# Nanobody design against a bacterial ABM domain

The target was a bacterial ABM domain-containing protein: MIERHVTFNVIPGKEKDFETLFKEEYSIAMSRQPGFGSVTLLKEHEKEAVYQMVIRFQSLETAAAWRDPADQKALSPKIKALYKESTVQVYEVITQKIAS

The starting nanobody was: QVQLQESGGGLVQAGGSLRLSCAASGTISRIYEMGWYRQAPGKEREFVATIITERFIAYADSVKGRFTISRDNAKNTVYLQMNSLKPEDTAVYYCAVDLRPPPFDPYWGQGTQVTVSS

Modelled complex:
């Protein structure tokens, strides 16, 4: 199981548009992908316009298989208009504990 | 813009080997992920192999143990070493390059034909 952490520097003034696009379109498209585990969007507590998307997949193969041309055409222009740059870190999930 | 140029395709007998290359050029600050996909006539494009780093490589089950993906970051080039080729491997092979995660907007090459004769 792998986890991708994507940091976005969102264009100032477009924060609500970015959050709305993620909530209503992008996360939904991701959730249809076979091998999708979860996705969370975080906002940096002390900084304006800095977000992190935390995505969990069963494997690199399932993450690589998600390149649906229809989703690409629909979502790529919208999300690219909202941020300046992004970076990624890739992790193997070793352990997880959820509050009970 | 990013330009992708595949090379190394051709005709080979079953059991033979080929090495594909894909060089990326243009306005490139960083390449996140590089991969190979293939499309046989009348079929949808399918995943073959992907590489982020030497420690983050994945293969389709149909090619595991026969194909090896690698990349040269200094040349912005991805390679696919294809050994023990079968007629079922006959397809147009495309490279894909992602500059931004998550990868849902790759640049695609024009493709290179691989034909494996029995």
């Amino acid at each position: 199981m792998i986890e991708r952490h994507v940091t976005f520097n969102v264009i100032p003034g477009k924060e609500k548009d970015f959050e709305t696009l993620f909530k209503e379109e992008y996360s939904i498209a991701m959730s249809r992908q076979p091998g999708f585990g979860s996705v969370t969007l975080l906002k940096e507590h002390e900084k304006e316009a800095v977000y992190q998307m935390v995505i969990r997949f069963q494997s690199l193969e399932t993450a690589a298989a998600w390149r649906d041309p229809a989703d690409q055409k629909a979502l790529s222009p919208k999300i690219k208009a909202l941020y300046k740059e992004s970076t990624v870190q890739v992790y193997e999930v070793i352990t997880q504990k959820i509050a009970s | 813009q990013v330009q992708l140029q595949e090379s190394g395709g051709g005709l080979v007998q079953a059991g033979g080997s080929l090495r594909l290359s894909c060089a990326a050029s243009g306005t490139i600050s960083r390449i996140y992920e590089m991969g190979w996909y293939r499309q046989a006539p009348g079929k949808e494009r399918e995943f073959v192999a992907t590489i982020i780093t030497e420690r983050f490589i994945a293969y389709a089950d149909s090619v595991k143990g026969r194909f090896t993906i690698s990349r040269d970051n200094a040349k912005n080039t991805v390679y696919l070493q294809m050994n023990s080729l079968k007629p079922e491997d006959t397809a147009v092979y495309y490279c894909a390059v992602d500059l931004r995660p998550p990868p849902f907007d790759p640049y695609w090459g024009q493709g290179t034909q691989v034909t494996v004769s029995s």

The site combined target helices, bearing Ala64, Arg67 and Lys80, with strands bearing Arg4, Val88 and Val90. The nanobody met it with all three CDRs and part of its framework. Numbering is sequential along each chain rather than by an antibody scheme, and every edit was to the nanobody. All structures and changes in binding were computed, not measured.

## CDR2 and CDR3

Round 1 changed Tyr59 to Lys in CDR2 and gave a poorer predicted binder. The tyrosine had only grazed target Glu61, and the variant could not be placed confidently, so the contacts left the loss unexplained.

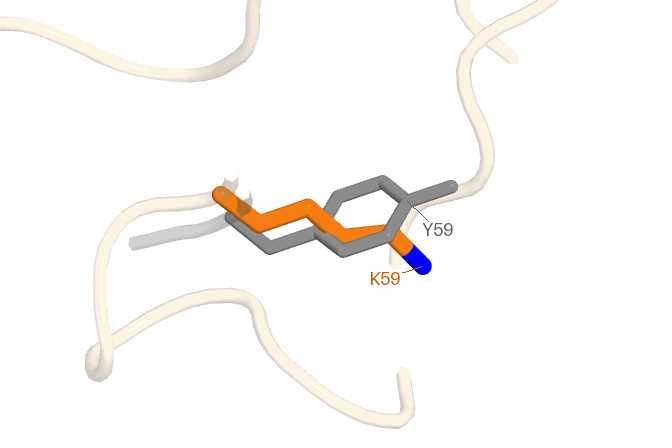
Tyr59 to Lys, with the old side chain gray and the new orange; target residues, blue in other close-ups, are too distant to be drawn. Each close-up shows one of several predicted models, with close polar atoms joined by dashes; the description keeps to bonds found in a majority of the models.

Round 2 paired Thr50 to His in CDR2 with Asp105 to Thr in CDR3, and the predicted binder was poorer. Thr50 had rested on target Ala64, while Asp105 had hydrogen-bonded to target Gln72 and Ser76 and formed a salt bridge with Lys80. No reliable pose emerged. Crowding at 50 or the missing charge at 105 could have been responsible.

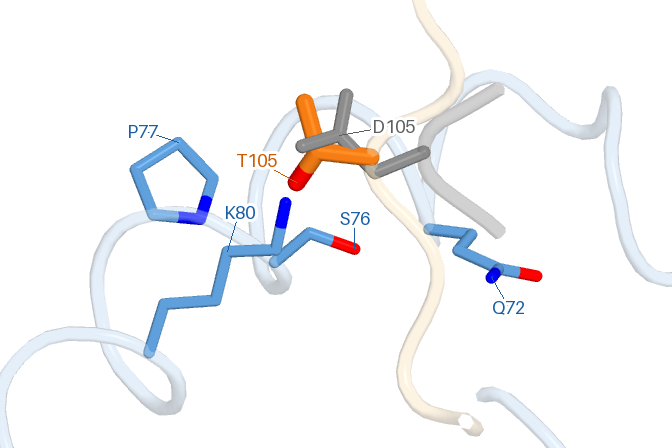
Asp105 to Thr, beside target Gln72, Ser76 and Lys80.

In round 3, Pro101 to Leu and Pro102 to Val in CDR3 left predicted binding about the same. Leu101 kept the contact with target Val88 and added Arg4. Val102 lay against target Phe8 instead of Met53, which the nanobody's Pro103 took over. The rearrangement brought no clear benefit, and the starting sequence remained the working design.

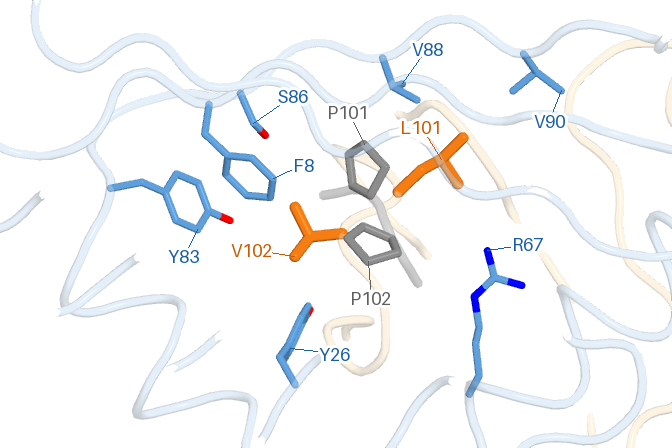
Pro101 to Leu and Pro102 to Val, with target Phe8, Tyr83, Ser86 and Val88.

## The target's arginines and strand edge

Round 4 combined Tyr32 to Leu in CDR1 with Asp98 to Glu in CDR3, producing a better predicted binder. Leucine covered target Val88 and Val90 as tyrosine had. Asp98 had formed a salt bridge with target Arg67 alone, whereas the longer glutamate also reached Arg4. That extra pairing may have helped, though neither edit was tested alone. Both entered the working design, despite the loss of Asp105's hydrogen bond to target Ser76.

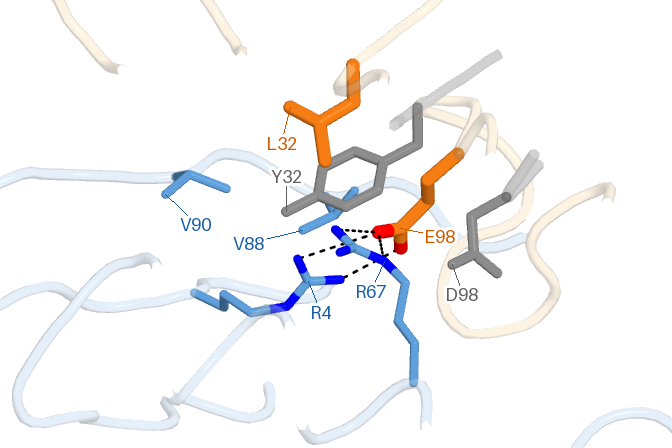
Tyr32 to Leu and Asp98 to Glu, with target Arg4, Arg67, Val88 and Val90.

Round 5 made Leu32 to Phe, Glu98 to Ile and Asp105 to Ser, and the result was a far poorer predicted binder. Its pose was uncertain. Leu32 had sat on the target's two valines, and the two acids had paired with target Arg4, Arg67 and Lys80. Removing both charges was a plausible cause, though the bulkier phenylalanine could also have contributed.

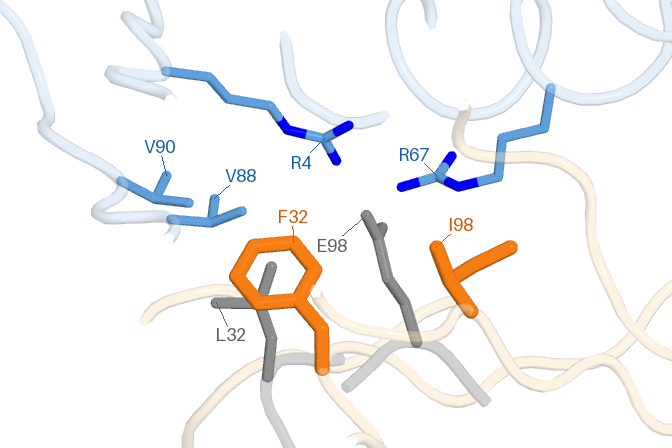
Leu32 to Phe and Glu98 to Ile, near target Arg4, Arg67, Val88 and Val90.

Pro101 to Asn, alone in round 6, yielded a better predicted binder and was kept. In the working design the proline had only brushed target Ser86, whereas asparagine lay against Thr87. A small polar side chain may have suited this polar stretch of strand, or replacing proline may have let the loop settle differently.

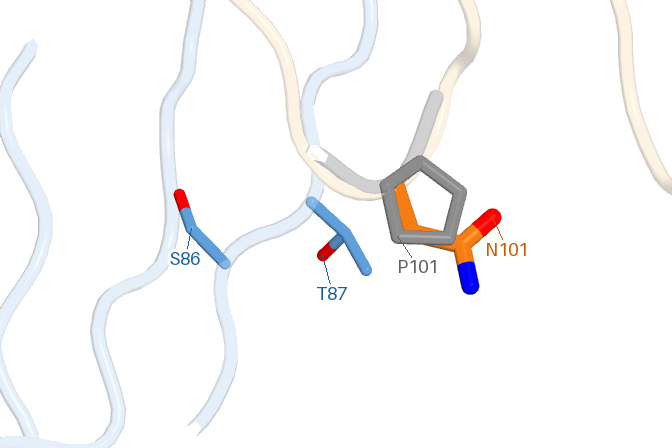
Pro101 to Asn, beside target Ser86 and Thr87.

Round 7 brought Thr50 to Trp, Ile57 to Arg and Pro103 to His, making a far poorer predicted binder. Trp50 touched target Ala64 and Arg67 instead of Leu60 and Ala64, and position 57 stayed at the fringe of target Leu60. His103 traded proline's packing along target Ser86, Thr87 and Val88 for a backbone hydrogen bond to Tyr83. Leu32 and Asn101 also lost contacts with the target strand, suggesting a wider disturbance that could not be assigned to one edit.

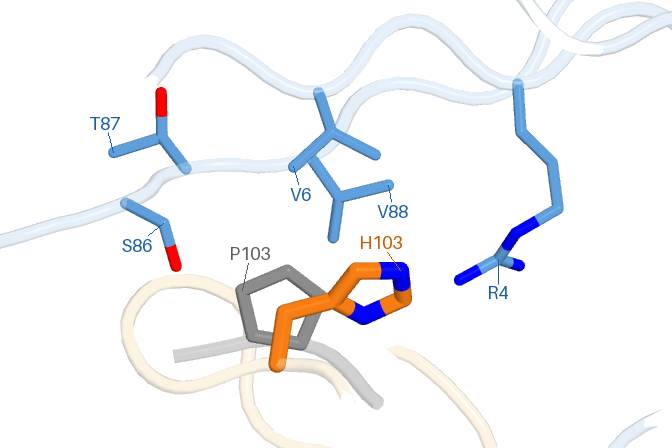
Pro103 to His, with target Ser86, Thr87 and Val88.

## The flanks near Leu60 and Asp68

A poorer predicted binder came from round 8's Phe56 to Ile in CDR2. The ring had spanned target Ile2, Leu60 and Val90, while isoleucine scarcely reached Leu60. Its shorter, beta-branched shape probably fitted this patch less well, and a new contact between Phe104 and target Arg4 did not compensate.

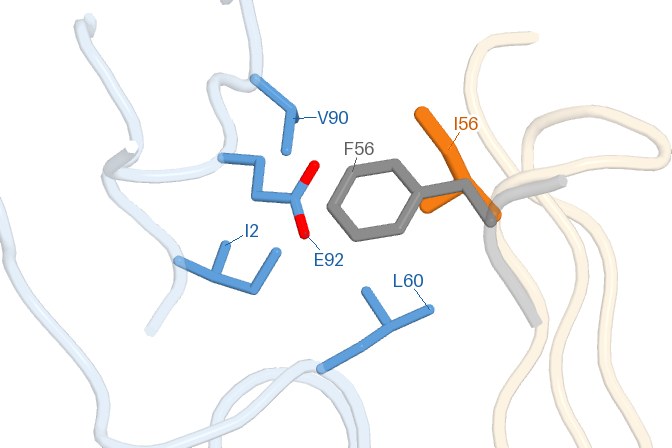
Phe56 to Ile, facing target Ile2, Leu60, Val90 and Glu92.

Round 9 changed Pro106 to Asn at the end of CDR3, and this better predicted binder became the working design. Proline had simply leaned on target Arg67. Asparagine did so too, but also hydrogen-bonded to it and touched Asp68, as befits an amide among charged groups. Framework Tyr37 and Phe47 gained packing on the same target helix, while Asp105 lost some against Lys80. Closer seating on the helix may have explained the gain.

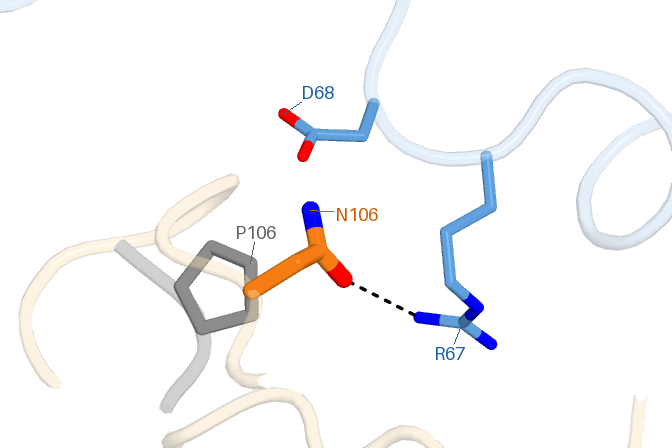
Pro106 to Asn, beside target Arg67 and Asp68.

Round 10 joined Phe56 to Leu with Arg100 to Ser and Pro102 to Gly, and the trio made a better predicted binder. Leu56 retained only target Glu92 from the ring's broader contacts. Ser100 kept the backbone-to-backbone hydrogen bond with target Val88 but gave up arginine's other contacts there, and position 102 remained marginal. Framework Arg45 gained a salt bridge to target Asp68, although it also neared the like-charged Lys73, and Asn106 lost its hydrogen bond to Arg67. A more flexible CDR3 may have let the nanobody shift. All three edits were carried forward, their separate effects unknown.

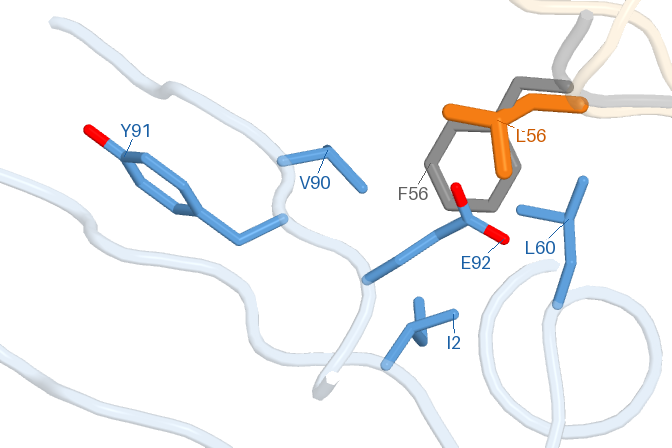
Phe56 to Leu, with target Ile2, Leu60, Val90 and Glu92.

## CDR1 and CDR3 between strand and helix

In round 11, Leu32 to Arg, Leu99 to Ile and Asp105 to Asn gave a far poorer predicted binder. Arg32 still covered target Val88 and Val90 but put a positive charge near Arg4 and Arg67. Ile99 lost leucine's faint touch on target Val88. Asn105 exchanged the salt bridge to target Lys80 for contacts with Ser86 and Val88. Repulsion and lost charge pairing were both likely contributors.

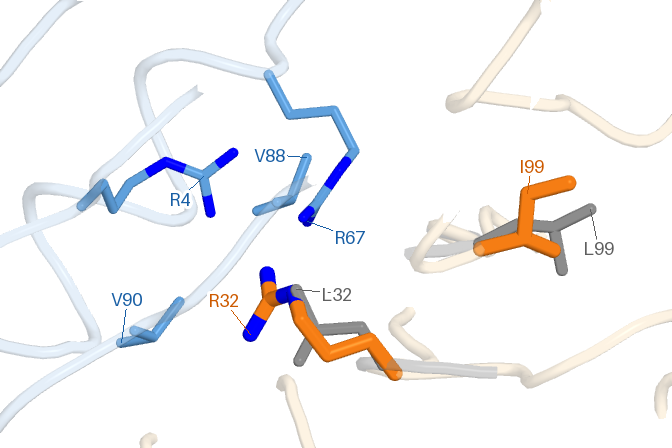
Leu32 to Arg and Leu99 to Ile, near target Arg4, Arg67, Val88 and Val90.

Asn106 to Tyr in round 12 made the design a far poorer predicted binder. By then the asparagine only skimmed target Gln72 and Ser76. Tyrosine pressed against target Arg67 and Gln72, while framework Arg45 lost its packing on Asp68. The large ring may have gained local contact at the expense of the surrounding fit.

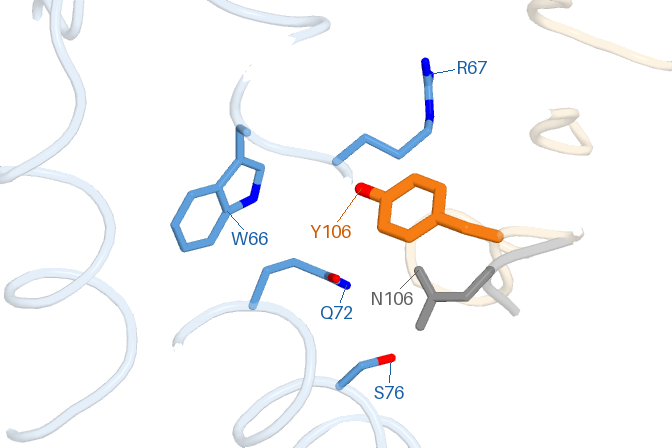
Asn106 to Tyr, among target Trp66, Arg67, Gln72 and Ser76.

Round 13 tried Ser100 to Leu, which proved a far poorer predicted binder. The backbone hydrogen bond to target Val88 survived, and Asp105 and Asn106 even regained contacts with target Lys80 and Arg67, so the contacts did not account for the drop. Since the long arginine had been accommodated earlier, a preference for polarity seemed likelier than a size limit.

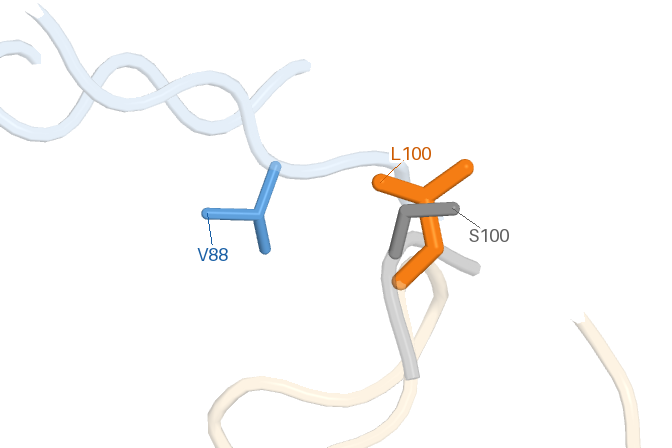
Ser100 to Leu, beside target Val88.

With Phe104 to Gln, round 14 produced a poorer predicted binder. The phenylalanine had nestled among target Phe8, Tyr26, Ser76, Ile79, Lys80 and Tyr83, a largely hydrophobic pocket. Glutamine offered only a hydrogen bond to target Gln72, and neighboring Pro103 lost its hold on Ser86 and Val88. Vacating the pocket probably cost more than the polar contact returned.

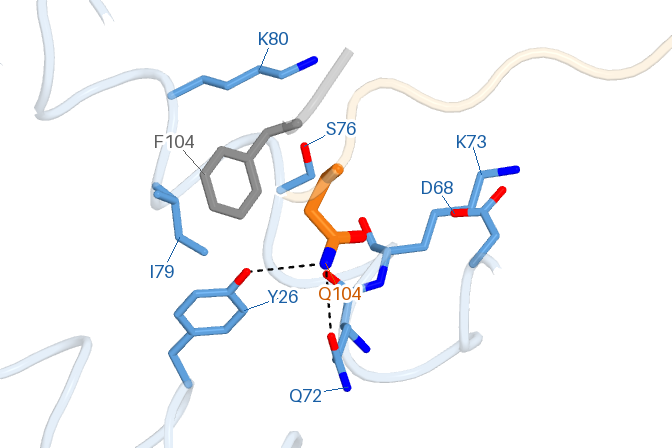
Phe104 to Gln, with target Tyr26, Gln72, Ser76, Ile79 and Lys80.

## CDR2 and the adjoining strand contacts

Round 15 combined Leu56 to Phe, Glu98 to Asp and Asn101 to Arg, for a far poorer predicted binder. Phe56 returned from target Glu92 to Ile2, Leu60 and Val90. Asp98 held target Arg67 but no longer reached Arg4, and Arg101 made a backbone hydrogen bond to Ser86, which asparagine had only grazed. Arg45 and Pro103 also lost packing. The missing bridge to target Arg4 was consistent with round 4, but the edits could not be separated.

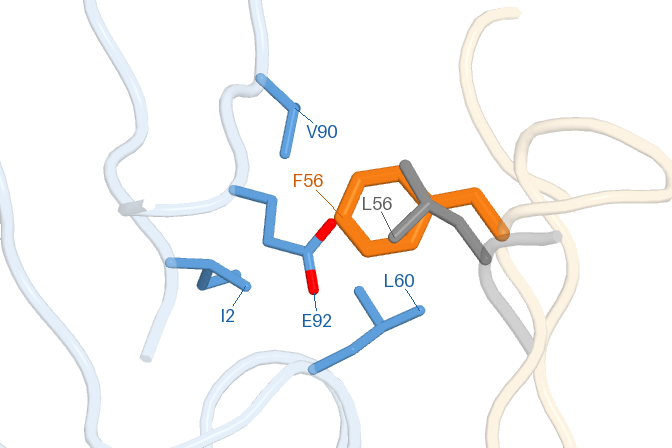
Leu56 to Phe, facing target Ile2, Leu60, Val90 and Glu92.

Round 16 changed Ala58 to Phe, and the predicted binder was far poorer. Alanine's methyl group had fitted against target Leu60 and Glu61, and the variant had no dependable pose. There was probably too little room for a ring.

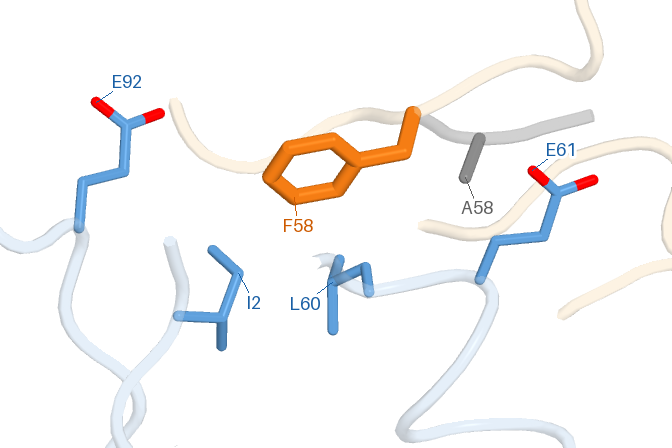
Ala58 to Phe, beside target Leu60 and Glu61.

## The resulting interface

The best design was the one from round 10: QVQLQESGGGLVQAGGSLRLSCAASGTISRILEMGWYRQAPGKEREFVATIITERLIAYADSVKGRFTISRDNAKNTVYLQMNSLKPEDTAVYYCAVELSNGPFDNYWGQGTQVTVSS

It carried Tyr32 to Leu, Phe56 to Leu, Asp98 to Glu, Arg100 to Ser, Pro101 to Asn, Pro102 to Gly and Pro106 to Asn. It was a far better predicted binder than the start, with a confidently modelled interface.

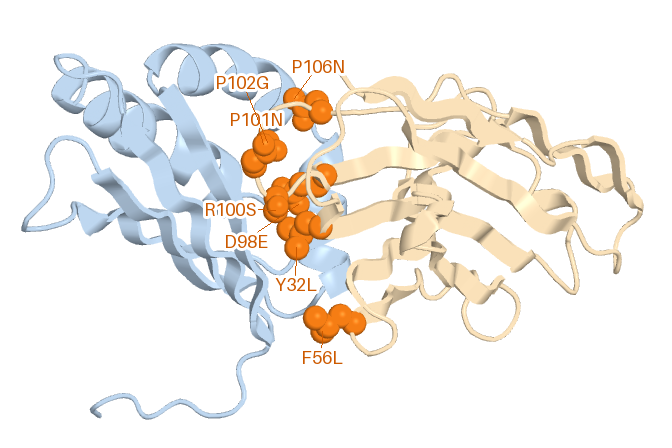
The final complex, with the target pale blue, the nanobody pale orange and the changed side chains as orange spheres.

The predictions favored acids facing the target's positive charges: Glu98 spanning Arg4 and Arg67, Glu33 at Arg67, and Asp105 at Lys80. They also favored an aromatic ring at 104 in the pocket around target Tyr26 and Ile79, with Leu32 and Pro103 covering the strand at Val88. Of these, only position 104 was tested alone. Small polar side chains suited 100, 101 and 106, with the backbone of 100 bonded to target Val88. Compact residues at 50 and 58 suited the helix around target Leu60 and Ala64, supported by framework Tyr37, Arg45, Phe47 and Trp108.

Single edits argued against rings at 58 and 106, leucine at 100, isoleucine at 56, glutamine at 104 and lysine at 59. Less directly, combined edits argued against bulk at 50, positive charge at 32, and removing the acid at 98 or 105.